Substitutions in a nanobody designed against thiol peroxidase

A phenylalanine on a strand near the amino terminus is the only aromatic residue in the site considered here on the thiol peroxidase of Mycoplasmopsis synoviae. The rest of the site mixes leucines with charged and small residues, and the binder is a nanobody of 123 residues. All structures and effects on binding described below are computed, not measured.

The target sequence is: MKVKFGDKELTLNGLAPKHGDKVEAKGALAGSFDQVKFDNKGKMTVLSTFPSIDTKVCDLQVGKLAHLSEKYTDFNFVSFSLDLPPALADYKANHPTGRVEMYSDYFDKKTVSSLGMLINELQLATRAVFVLDKENKLVYSEVKDQVKDQVDFDALEEVLKKY

The starting design is: QVQLQESGGGLVQAGGSLRLSCAASGRTFSRYNMGWFRQAPGKEREFVTAITSITGTTNYADSVKGRFTISRDNAKNTAYLQMNSLKPEDTAVYYCAGSPFPFLTDEEFYDYWGQGTQVTVSS

Numbering runs sequentially along each chain and follows no antibody scheme. Each step alters the best design so far, called the template, and is judged against it.

The first step makes D111E in the binder's CDR3. Asp111 has no assignable contacts, because the starting design cannot be placed reliably on the target. Predicted affinity improves greatly, and the variant becomes the template. Glu111 rests against target Thr55 and hydrogen bonds to the backbone of Lys56, where its extra methylene may allow a more comfortable fit.

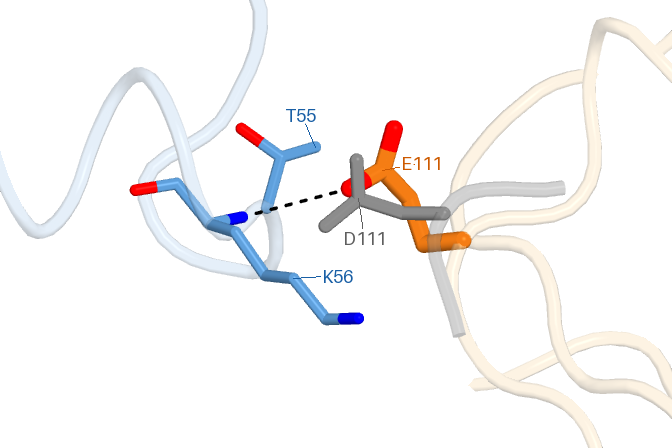
D111E is shown with target Thr55 and Lys56, the old side chain in gray, the new in orange and the target residues in blue. Throughout, dashed lines are the polar contacts of just the one model drawn; some don't hold up in repeat predictions, and the text doesn't count them.

The second step, T57S, alters a CDR2 threonine that has no lasting contact with the target. The mutant looks about equal in predicted binding, and the template stays. Ser57 is no more engaged, so the lost methyl group probably matters little, although binder Glu111 now also lies against target Lys56.

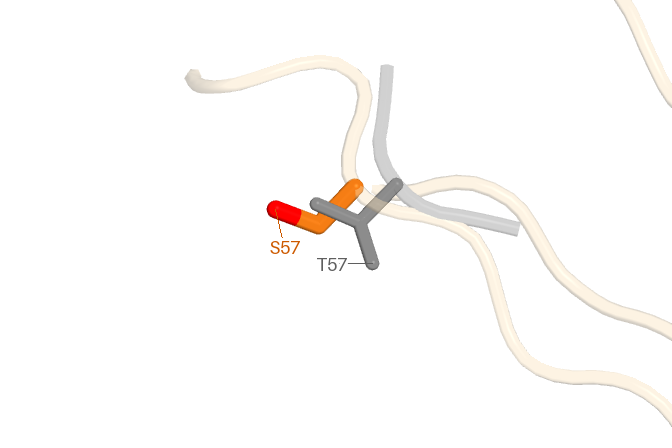
T57S is shown with no target residue near enough to draw.

The third step combines Y32W in CDR1 with Y112H in CDR3. Both tyrosines hydrogen bond to the backbone of target Asp54, with Tyr32 also leaning on that residue and Tyr112 on target Lys56. The change hurts predicted binding and is dropped. Trp32 only grazes Asp54, while His112 stays against Lys56. Both hydrogen bonds are gone, which suggests that one or both tyrosine hydroxyls help hold this target loop.

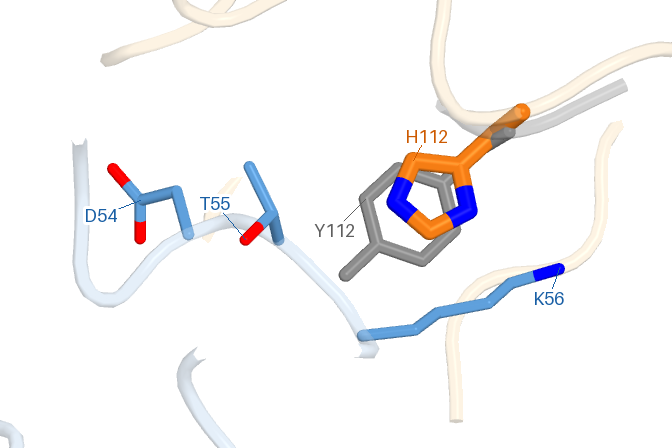
Y112H is shown with target Asp54, Thr55 and Lys56.

The fourth step introduces R27P, F109L and Y112V. In CDR1, Arg27 forms a salt bridge with target Asp90 and touches Asn94. In CDR3, Phe109 lies against target Phe5, Lys8 and Leu122, and Tyr112 meets target Asp54 and Lys56. Computed affinity falls far below that of the template, and no reliable complex emerges. Losing a charge pair and two aromatic rings could explain this, but their effects cannot be separated.

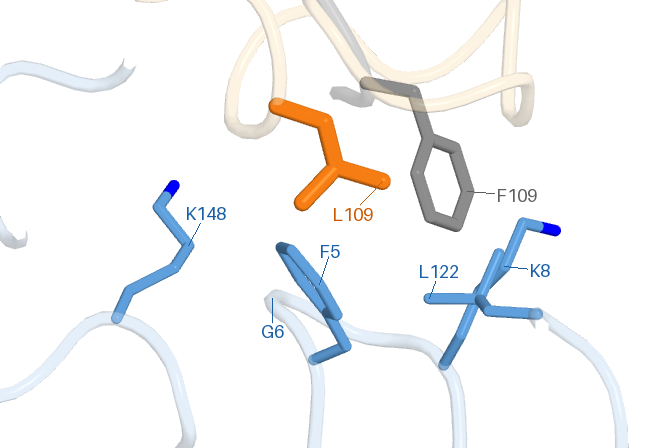
F109L is shown with target Phe5, Gly6, Lys8, Leu122 and Lys148.

The fifth step makes P100A, E108I and Y112L, all in CDR3. Pro100 sits against target Ser52 and Asp54, and Tyr112 has the contacts just described. Glu108 touches target Gly6, bonds to the backbone of Asp7 despite their like charges, and holds target Lys148 through a salt bridge and its own backbone. The mutant looks like a large setback in the prediction and has no dependable binding position. Aliphatic side chains cannot supply the polar bonds, and removing proline may loosen the loop.

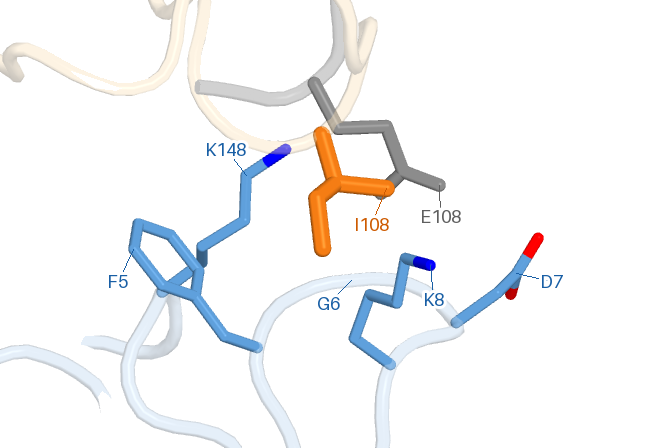
E108I is shown with target Phe5, Gly6, Asp7, Lys8 and Lys148.

The sixth step pairs E108N with E111D, altering the glutamates that engage target Lys148 and Lys56, respectively. The change weakens modelled binding and is not kept. Asn108 touches target Gly6, Asp7 and Lys8 and retains the backbone bonds, but loses the salt bridge. Asp111 keeps the contacts of Glu111. In CDR1, Arg27 leaves target Asp90 and Asn94 for Ile53 and Asp54, and Arg31 loses target Ala87, so the shorter side chains may shift how the whole binder sits.

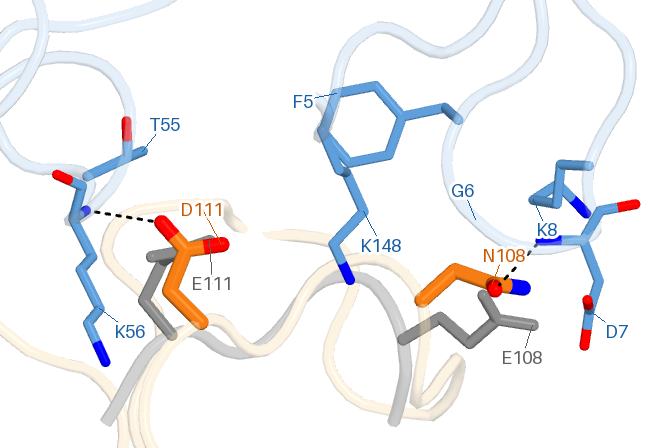
E108N and E111D are shown with target Phe5, Gly6, Asp7, Lys8, Thr55, Lys56 and Lys148.

The seventh step makes T28G, S53A and T105D, one in each CDR. Thr28 brushes target Asp54 and Asp90, while Ser53 and Thr105 have no persistent partner. Predicted affinity rises, and all three substitutions enter the template. None of the new residues steadily touches the target, so contacts do not explain the gain. Glycine might ease the shape of CDR1, but its effect is not isolated.

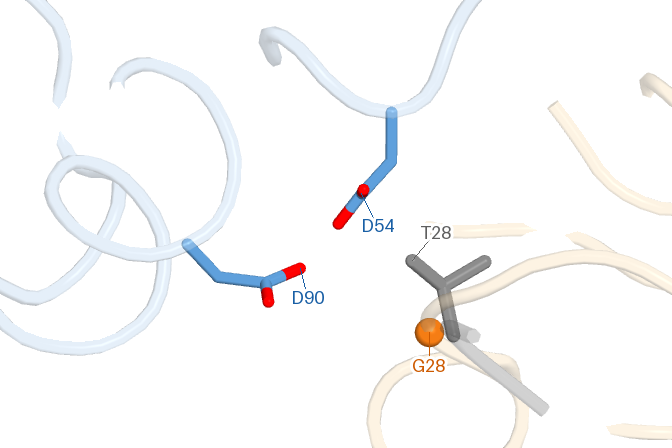
T28G is shown with target Asp54 and Asp90.

The eighth step combines R27I and F109N, replacing the arginine paired with target Asp90 and the ring against target Phe5, Lys8 and Leu122. The mutant looks far poorer in predicted binding, and its placement becomes uncertain. Isoleucine cannot form a salt bridge and asparagine is a poor match for a nonpolar surface, so either could be responsible.

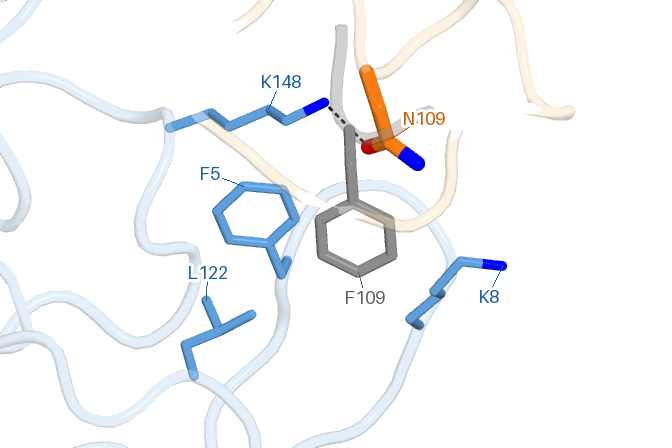
F109N is shown with target Phe5, Lys8, Leu122 and Lys148.

The ninth step introduces T55D and F103I. The binder's Thr55, in CDR2, has no stable contact, whereas Phe103 in CDR3 lies against target Glu121 and Leu122. The change helps predicted binding, and both substitutions are carried forward. Ile103 keeps only Leu122, Asp55 remains unengaged, and framework Gln1 gains a hydrogen bond to target Asp59. A smaller aliphatic group may suit the leucine, though the added charge or the distant bond could also contribute.

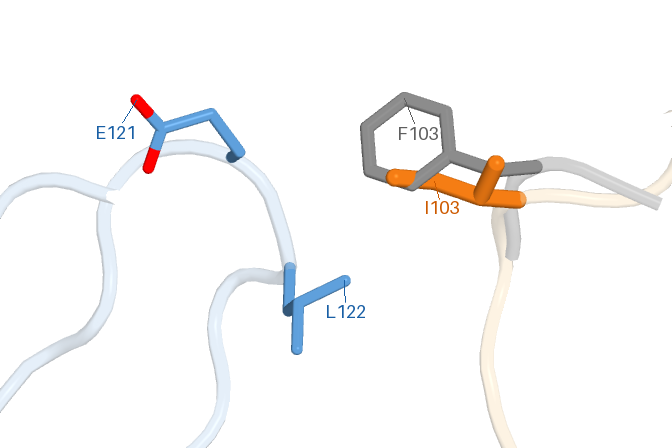
F103I is shown with target Glu121 and Leu122.

The tenth step makes F101L and E108V. In CDR3, Phe101 spans target Phe5, Pro51, Thr55 and Leu124, while Glu108 touches target Gly6 and Lys8 and pairs with Lys148. Computed affinity is roughly retained, and the template is unchanged. Leu101 reaches only Phe5, and Val108 keeps Lys8 and the backbone bond to Lys148. Relief of the repulsion from target Asp7, together with new packing of binder Glu111 on target Lys56, may offset the losses.

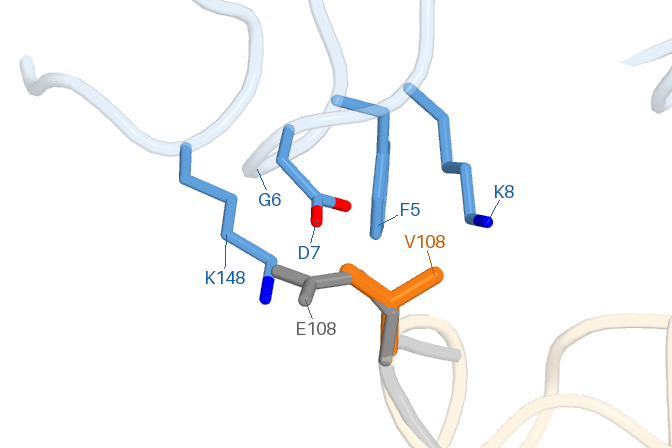
E108V is shown with target Phe5, Gly6, Asp7, Lys8 and Lys148.

The eleventh step combines P102A and F109L in CDR3. Pro102 rests on target Leu122, and Phe109 in this template contacts target Phe5, Lys8, Leu10 and Leu122. The mutant appears much weaker in the prediction and is set aside. Ala102 has no lasting contact and Leu109 retains only Phe5, suggesting that the smaller side chains leave the hydrophobic patch poorly covered.

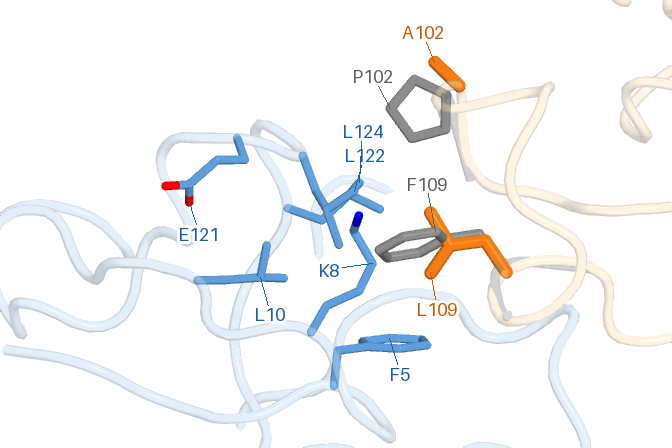
F109L and P102A are shown with target Phe5, Lys8, Leu10, Glu121, Leu122 and Leu124.

The twelfth step, G28T with E111D, restores two starting residues. Gly28 has no steady partner, and Glu111 meets target Thr55 and the Lys56 backbone. The change is predicted to hurt binding and is discarded. Thr28 again skims target Asp54 and Asp90, Asp111 preserves the glutamate's contacts, and binder Gln1 loses its bond to target Asp59. Local contacts explain little, but the result fits the preference for glutamate seen in the first step.

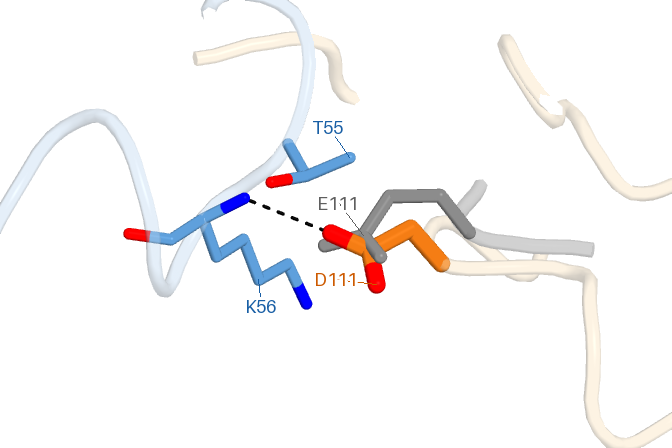
E111D is shown with target Thr55 and Lys56.

The thirteenth step makes R31K and P100L. Arg31 in CDR1 forms salt bridges with target Asp54 and Asp90 and touches Ala87, while Pro100 fits against target Ser52, Asp54 and Thr55. Modelled affinity drops sharply, with no trustworthy complex. Lysine keeps the charge but may not span both carboxylates as a guanidinium group can, and leucine may crowd the target loop.

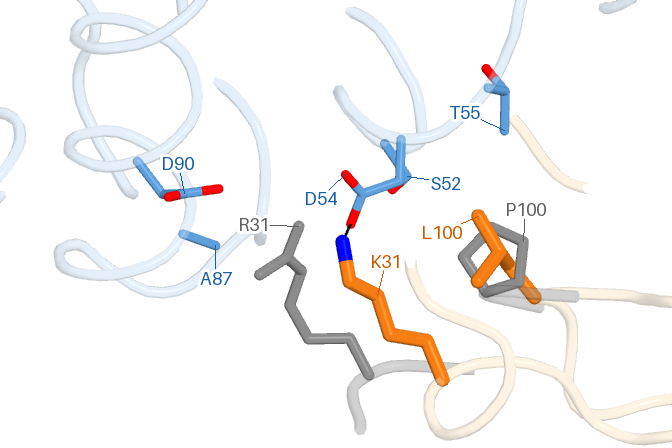
P100L and R31K are shown with target Ser52, Asp54, Thr55, Ala87 and Asp90.

The fourteenth step, R31Y, changes only the arginine between target Asp54 and Asp90. In the prediction, this mutant looks like a long move backward. Tyr31 still touches target Ala87, but the salt bridges vanish and binder Pro100 loses target Asp54. This isolates the importance of Arg31, most plausibly as a positive partner for the two acids.

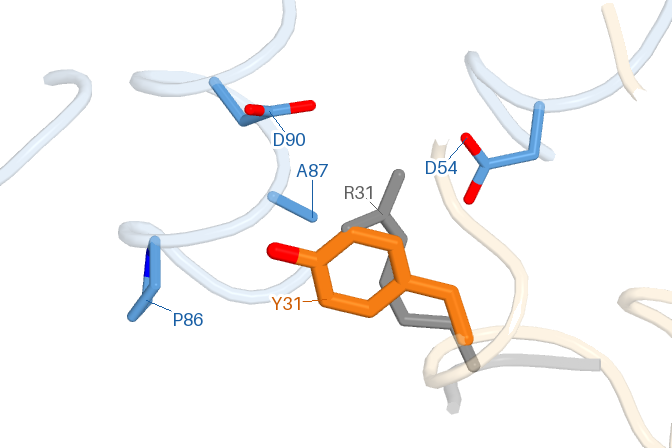
R31Y is shown with target Asp54, Pro86, Ala87 and Asp90.

The fifteenth step pairs R31F with F109W, replacing that bridging arginine and the ring beside target Phe5, Lys8, Leu10 and Leu122. The change severely hurts predicted binding, and the binder cannot be positioned with confidence. Loss of the arginine may be sufficient, so the fit of tryptophan remains unresolved.

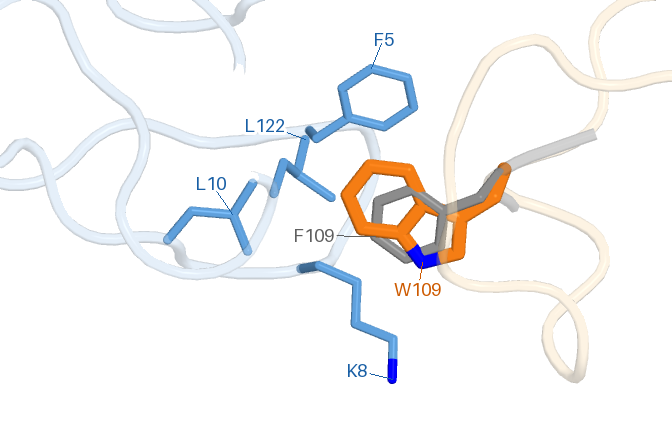
F109W is shown with target Phe5, Lys8, Leu10 and Leu122.

The sixteenth step makes R31S and F109Y, again altering the partners of the target's two acids and its hydrophobic patch. Expected affinity is greatly diminished, and the template stands. Ser31 scarcely reaches target Asp54, while Tyr109 keeps target Phe5 and Leu122 but loses Lys8 and Leu10. The missing salt bridges probably account for much of the decline, though the added ring hydroxyl may contribute.

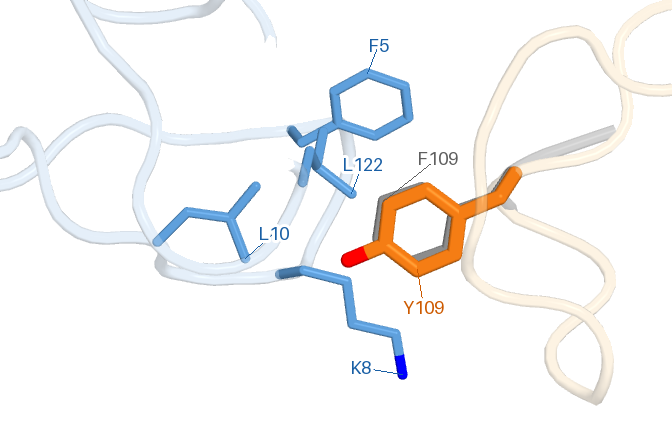
F109Y is shown with target Phe5, Lys8, Leu10 and Leu122.

The best design overall is the template from the ninth step, carrying T28G, S53A, T55D, F103I, T105D and D111E. It has a confidently modelled interface and is predicted to bind far better than the starting design.

Its sequence is: QVQLQESGGGLVQAGGSLRLSCAASGRGFSRYNMGWFRQAPGKEREFVTAITAIDGTTNYADSVKGRFTISRDNAKNTAYLQMNSLKPEDTAVYYCAGSPFPILDDEEFYEYWGQGTQVTVSS

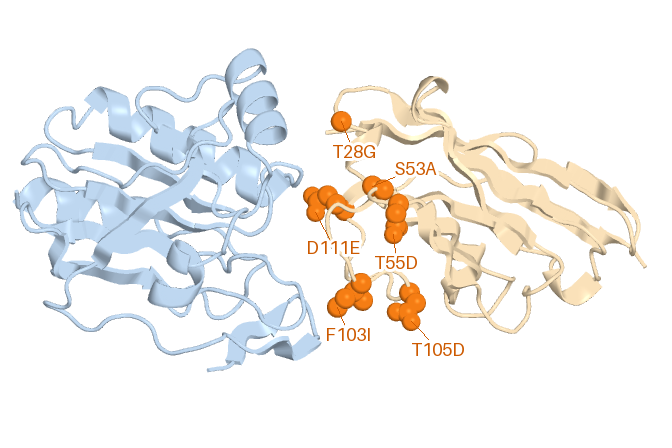
The whole final complex is shown with the target in pale blue, the binder in pale orange and the side chains that differ from the start as orange spheres.

The predictions favor a binder that meets this target's acids with positive charge and its hydrophobic patch with nonpolar side chains. In CDR1, Arg31 should bridge target Asp54 and Asp90, supported by Arg27 at Asp90. In CDR3, glutamate is preferred to aspartate at position 111, beside target Thr55 and Lys56. Single substitutions support Arg31 and Glu111, whereas the other preferences are inferred from combined changes.

Those favor binder Phe109 against target Phe5, Leu10 and Leu122, with binder Pro102 and Ile103 also covering Leu122, and binder Pro100, Tyr32 and Tyr112 around target Asp54. Binder position 57 tolerates serine, and positions 101 and 108 tolerate leucine and valine together. The predictions argue against removing the CDR1 arginines, shortening Glu111, replacing the interface prolines or tyrosines, or exchanging Phe109 for a smaller or more polar residue.